The target was the Imm26 family immunity protein of Curtobacterium herbarum.

Target sequence: MSARLPGIEPVHAGDVFAIPVDSHRAYIGQVIAKTVGSLYVVVFDWIENDPEHIPRFSQVPDADPLFATLTLDSRFRPGMWKVVGRADPDTDRFLPAFSYGTIDPERVRITNFFDTVHRDATPDEAAAIPTREYRSPMRLEKAIRAREGLVPHLPSYDEMTYRPTPTSASIFGS

Starting minibinder sequence: DKFLRFIKELFKLAKEAIADSDLDPETQEEILFKVKKKIKKVLEKFRGSSNYKIVAPQLIKEINEFILKIELLAEKKKK

The predicted pose of the binder on its target:
């Protein structure tokens, strides 16, 4: 796989990437989708010593997720996180639905990941479907480092822990 | 309401990146002031802020560039 020059090539949906933990190891993640200048990423329970040569690369999208979040490309562009390949992302599995609206739970609305369909939430959906929240790439990396015992764990890192929340596919079909 | 929540979320994101930078408190305050100023400039450019589809990509672009600068500065301090 070719090295990427920082700041020249955009990140694409399906890109498989490496987040360094230390000088020898990296966690493997994937860009699941892009929306409104941001990325939805999943970091898998998958560690490589040589992330540019991943055995069974095609199995990465099926791995167990550790973290998921909306984020930005600010660590991709300078090369701190390296794209190591591309595979079809499991968008049906991973893309969440999102809620928005007033503080009144009877007026909560929900939308699919891409913000193309909208409706009122049921009370159960209002309780279960998260709001659209972003986390910096640095915070995601710190959550990974905390998992490895390299920095203290903070409760805010748990906000990125993958949970099987209602998906866009399960709620809206897409 | 959706647009206002989006702006609050982007400001929260910037504040989180500043806090995670481990920069000294005085530098963090200076950076926070610059972020507030930049958000205000973008909102003034698009007066009324009712055009979510037009304003949101521009706001994310500006925040993304700001966060990139914070993350680069934080990486230099760690080395």
């Amino acid at each position: 796989m070719s090295a990427r020059l920082p700041g020249i090539e955009p990140v694409h949906a399906g890109d498989v990437f490496a987040i360094p933990v230390d000088s020898h190891r990296a966690y493997i993640g994937q860009v699941i989708a892009k929306t409104v200048g941001s990325l939805y990423v999943v970091v898998f329970d998958w560690i490589e010593n040589d992330p540019e040569h991943i055995p069974r690369f095609s199995q990465v999208p099926d791995a167990d997720p550790l973290f998921a979040t909306l984020t930005l490309d600010s660590r991709f562009r300078p090369g701190m996180w390296k794209v190591v390949g591309r595979a079809d992302p499991d968008t049906d599995r991973f893309l969440p639905a999102f809620s928005y609206g007033t503080i009144d739970p009877e007026r909560v609305r929900i939308t699919n990941f891409f913000d193309t369909v909208h409706r009122d939430a049921t009370p159960d959906e209002a309780a279960a479907i998260p709001t659209r929240e972003y986390r910096s790439p640095m915070r995601l990396e710190k959550a990974i480092r905390a998992r490895e015992g390299l920095v203290p764990h903070l409760p805010s890192y748990d906000e990125m822990t993958y949970r099987p929340t209602p998906t866009s596919a399960s709620i809206f079909g897409s | 309401d959706k647009f206002l929540r989006f702006i609050k979320e982007l400001f929260k994101l910037a504040k989180e990146a500043i806090a995670d930078s481990d920069l000294d408190p005085e530098t963090q305050e200076e950076i926070l002031f610059k972020v507030k100023k930049k958000i205000k400039k973008v909102l003034e450019k698009f007066r009324g802020s009712s055009n979510y589809k037009i304003v949101a990509p521009q706001l994310i672009k500006e925040i993304n560039e700001f966060i990139l600068k914070i993350e680069l500065l934080a990486e230099k301090k760690k080395k």

Every structure described here was modeled, and every binding outcome was predicted from those models rather than measured.

The first design carried D22E/N64S/E71A. In the starting binder, Asp22 paired with target Lys142, Asn64 touched target Leu72 and Asp73, and Glu71 engaged target Ser74, Arg75 and Met138. Predicted affinity was lower, and the start remained the incumbent. Glu22 and Ser64 preserved polar contacts, but Ser64 left target Leu72, and Ala71 only grazed the surface. Lost packing may have been responsible, though no change was isolated.

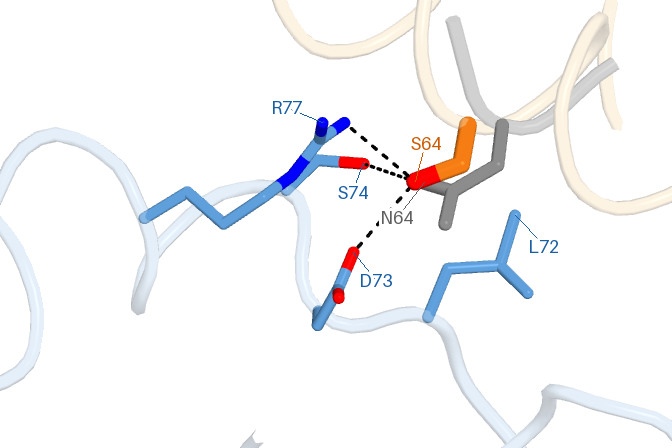
N64S near target Leu72, Asp73 and Ser74, with the old side chain gray, the new one orange and target residues blue. Throughout, dashed lines are the polar contacts of just the one model drawn; the description keeps to bonds found in a majority of the models.

E16K reversed the charge of a first-helix glutamate that formed a salt bridge with target Arg139, near target Glu159. The design came out far behind in the prediction. It could not be placed reliably on the target, plausibly because attraction to Arg139 had become repulsion.

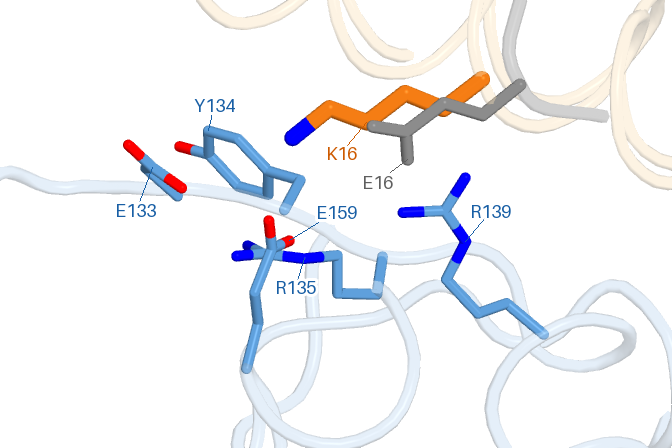
E16K with target Arg135, Arg139 and Glu159.

One turn along, D20Y replaced an aspartate that also paired with target Arg139 and lay against target Met138 and Lys142. This was predicted to be very harmful. No dependable binding geometry emerged, suggesting that a bulky, neutral ring could not substitute for a compact acid at this basic patch.

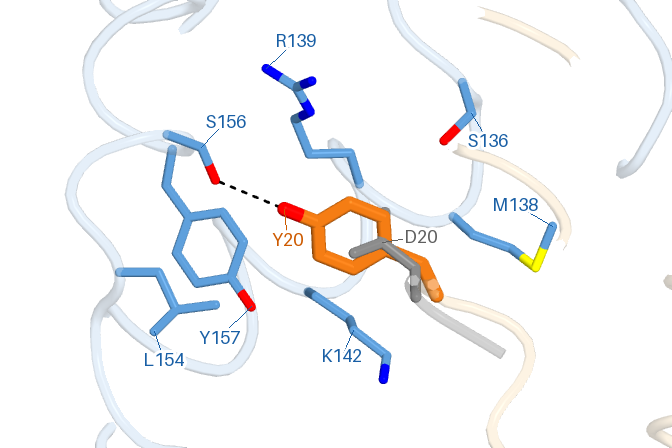
D20Y with target Met138, Arg139 and Lys142.

E16L/N64Y/I70L altered the glutamate facing target Arg139, the asparagine bonded to target Asp73 and an isoleucine that brushed target Met138. Predicted affinity was much lower, and the binder's placement was uncertain. Losing the acid at position 16 would fit the E16K result, although the other changes may have contributed.

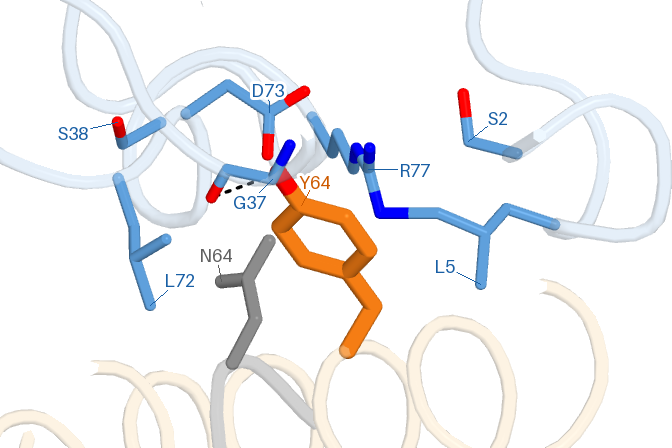
N64Y with target Gly37, Leu72, Asp73 and Arg77.

E9S shortened a first-helix glutamate that hydrogen-bonded to the backbone of target Tyr134 while lying against target Glu133. The change was predicted to be helpful, and this design became the incumbent. Serine kept the hydrogen bond, probably while relieving repulsion between the acids. Nearby, binder Leu10 gained contact with target Tyr134, and binder Lys12 paired with target Glu159.

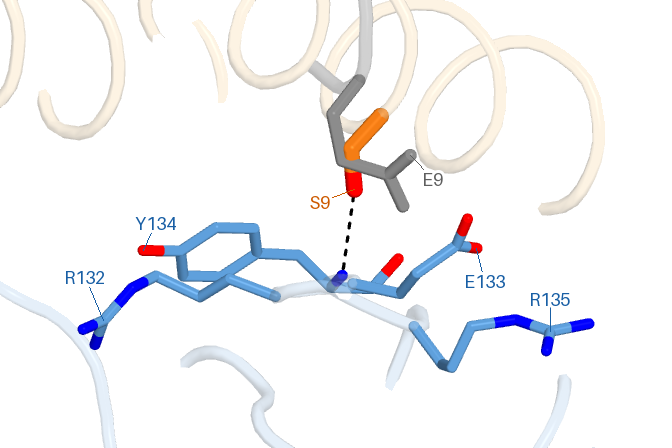
E9S with target Glu133 and Tyr134.

In L10I/A17L/E75A, the outgoing Leu10 had rested on target Tyr134, Ala17 had skimmed target Ser136 and Met138, and Glu75 had engaged target Arg75 and Met80. The prediction put this design behind the incumbent. The binder shifted, with Ile10 still on Tyr134, Leu17 reaching target Leu72 and Ala75 making no lasting contact. Either added bulk at position 17 or the lost salt bridge to Arg75 could have been the cause.

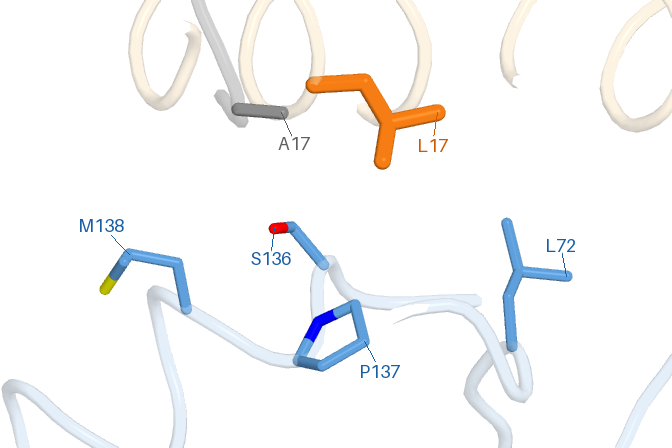
A17L with target Leu72, Ser136 and Met138.

L72E put an acid in the binder's third helix, where leucine had leaned on target Pro78. Predicted affinity was lower. The glutamate found no stable partner, and the salt bridge between binder Glu16 and target Arg139 also disappeared. A carboxylate was presumably a poor match for the nonpolar proline ring.

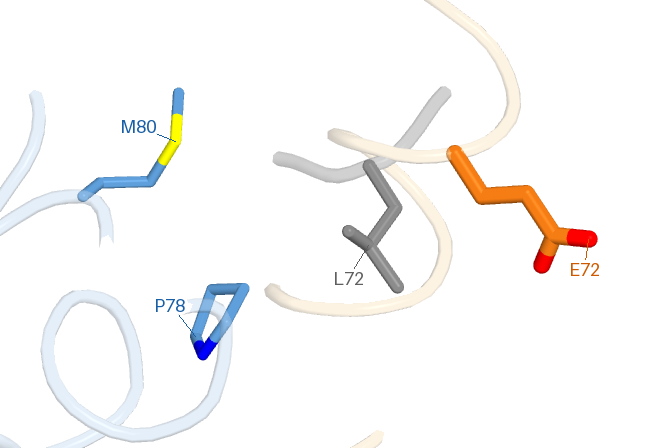
Binder L72E with target Pro78 and Met80.

K2R/L43I/I60M spanned all three helices. Binder Lys2 had contacted target Tyr100 and Asp115, Leu43 had no persistent target contact, and Ile60 had lain against target Val36, Gly37 and Tyr134. The design came out ahead in the prediction and became the incumbent, retaining Ser9. Arg2 kept the lysine's partners despite approaching target Arg132, Ile43 stayed out of contact, and Met60 rested on Tyr134. Binder Asn64 and Glu71 gained hydrogen bonds to the target backbone, and binder Ala74 met target Met138. The third helix may have seated better, but no single change could be credited.

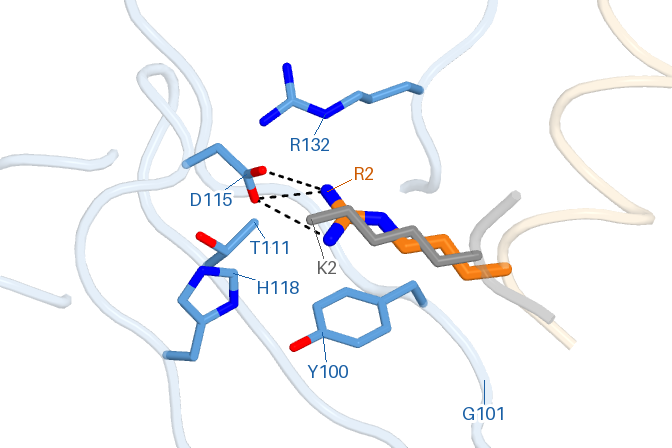
K2R with target Tyr100, Asp115 and Arg132.

N64L removed the amide that now bonded to the backbone of target Gly37. It was predicted to be harmful. Leucine settled against target Leu72 and Arg77, while binder Glu71 and Ala74 lost their newly gained contacts with target Met138. Nonpolar packing apparently did not repay the loss of a well-placed hydrogen bond.

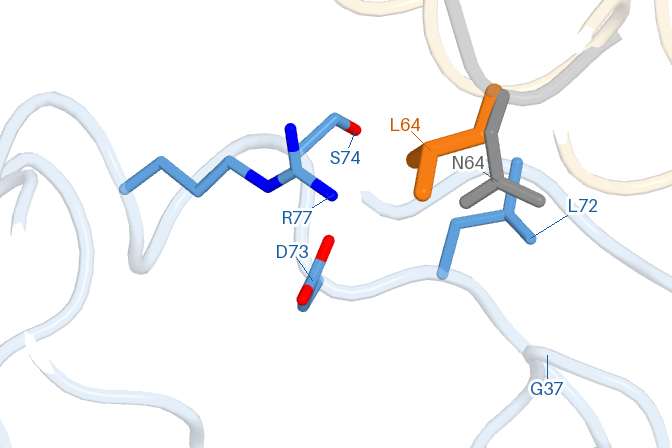
N64L with target Gly37, Leu72 and Arg77.

A17I enlarged the first-helix alanine lying just off target Ser136 and Met138. Predicted affinity fell sharply. Isoleucine pressed on Ser136, and the same third-helix contacts with Met138 were lost. Together with the earlier design containing Leu17, this suggested that the helix passed too close to the target to accommodate a large side chain.

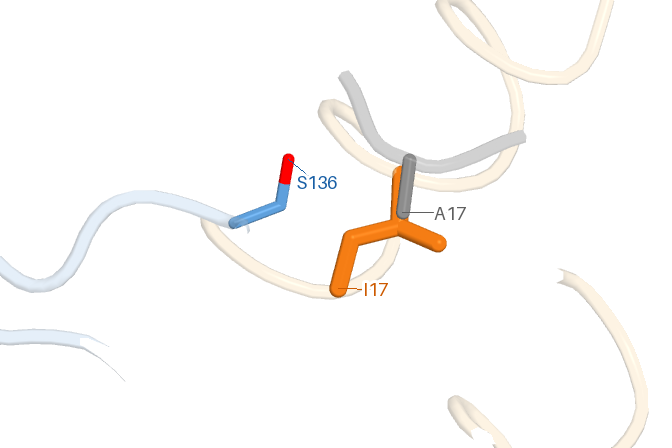
A17I with target Ser136.

A74I made the same substitution in the third helix, where alanine touched target Met138. The prediction placed it far behind the incumbent. The binder moved, leaving Ile74 without a consistent partner and breaking the salt bridges from binder Arg2 to target Asp115 and from binder Glu65 to target Arg77. The original arrangement probably had no room for the branched side chain.

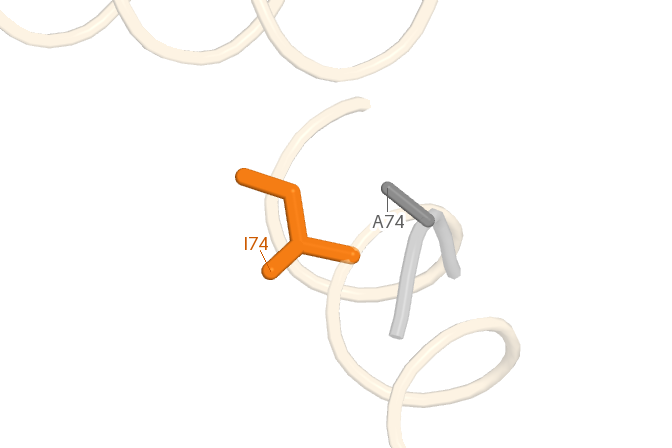
A74I, with the previous binder superimposed on the new pose.

E71V replaced a third-helix glutamate that paired with target Arg75 and both touched and hydrogen-bonded to target Met138. The change was predicted to be harmless but offered no clear gain, so the incumbent stayed. Valine nestled against target Met80 and Met138. Hydrophobic contact seemingly compensated for the polar bonds, something the smaller alanine of the first design may have been unable to do.

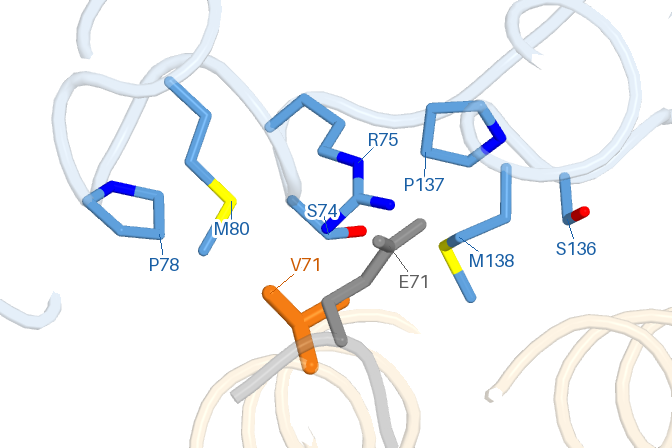
E71V with target Arg75, Met80 and Met138.

M60W/K61R/L72I changed the third-helix methionine on target Tyr134, a lysine without a regular target partner and the leucine on target Pro78. Predicted affinity was lower. Trp60 spread across target Val36, Gly37, Ser38, Leu72 and Tyr134, while binder Arg61 remained unengaged and binder Ile72 lost the proline. That loss echoed L72E and may have outweighed the tryptophan's broader contact, whose own effect was not isolated.

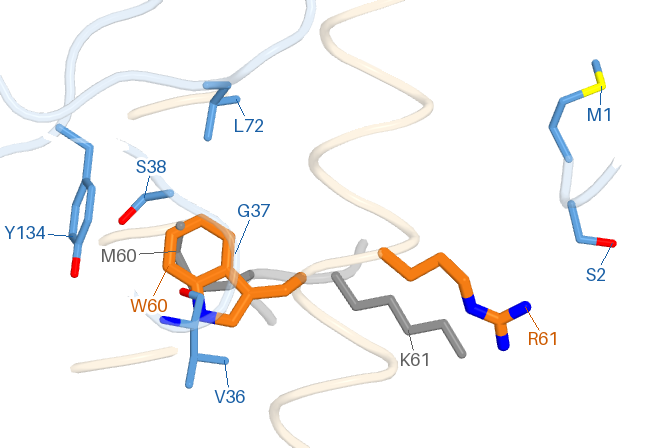
M60W/K61R with target Val36, Gly37, Ser38 and Tyr134.

Before F6D/L10R/I67L, binder Phe6 lay against target Tyr134, Leu10 lightly touched the same residue, and Ile67 met target Leu72. The combination was predicted to be strongly harmful. Asp6 scarcely reached the tyrosine, while Arg10 and Leu67 both contacted target Leu72. Placing charges in a hydrophobic patch and removing the aromatic ring were likely causes, although their effects could not be separated.

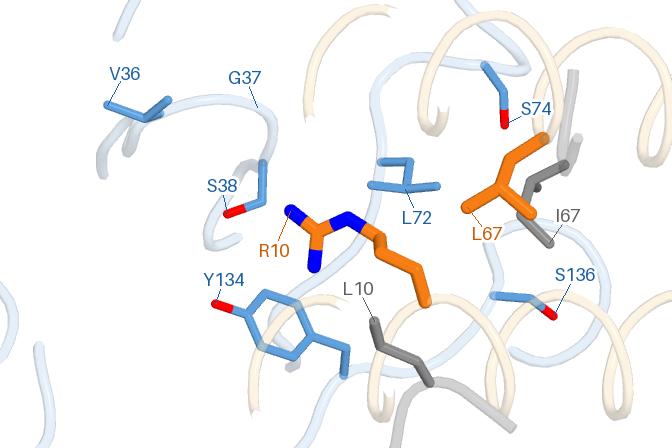
L10R/I67L with target Leu72 and Tyr134.

L13M exchanged a first-helix leucine that lay along target Tyr134, Arg135 and Ser136. Predicted affinity was essentially unchanged, and leucine was retained. Methionine kept those contacts and added target Leu72, while binder Asn64 lost its bond to target Gly37 and binder Ala74 left target Met138. The site appeared to accept either nonpolar side chain.

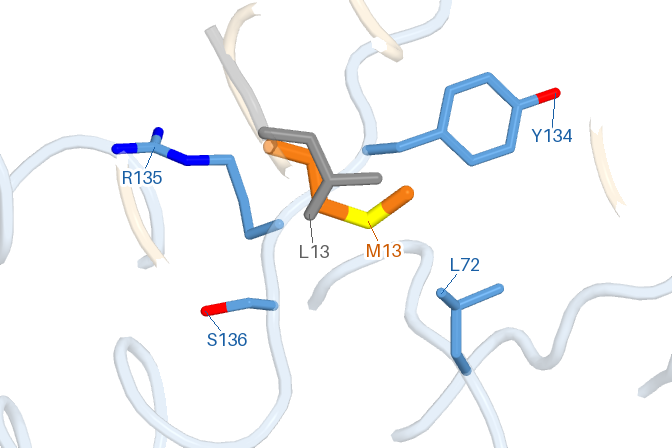
L13M with target Leu72, Tyr134, Arg135 and Ser136.

The best design overall carried K2R/E9S/L43I/I60M. It came out far ahead of the start in the prediction, with a confidently modeled interface.

Final sequence: DRFLRFIKSLFKLAKEAIADSDLDPETQEEILFKVKKKIKKVIEKFRGSSNYKIVAPQLMKEINEFILKIELLAEKKKK

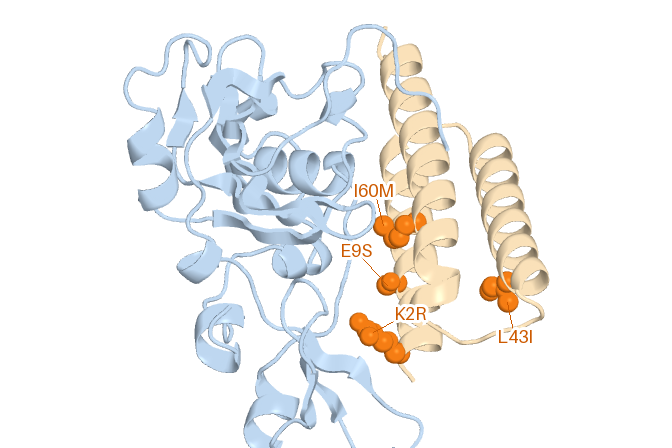
The final complex, with the target pale blue, the binder pale orange and the side chains of K2R/E9S/L43I/I60M as orange spheres.

Against this target, the predictions favored a binder whose first and third helices presented acids to the basic residues and nonpolar side chains to the exposed loops. Binder Glu16 and Asp20, facing the patch around target Arg139, had the strongest support, with Asp22, Glu65 and Glu75 supplying further salt bridges. Hydrophobic binder residues at positions 6, 13 and 60 covered target Tyr134, binder Ile67 met target Leu72, and binder Leu72 covered target Pro78. Position 9 did better with a small, neutral serine, position 64 with a hydrogen-bonding asparagine, and position 71 accepted glutamate or valine. A basic residue at position 2 paired with target Asp115.

The predictions disfavored enlarging binder Ala17 or Ala74, removing the acids facing target Arg139, placing an acid beside target Glu133, and introducing charge against target Pro78 or, less certainly, Tyr134.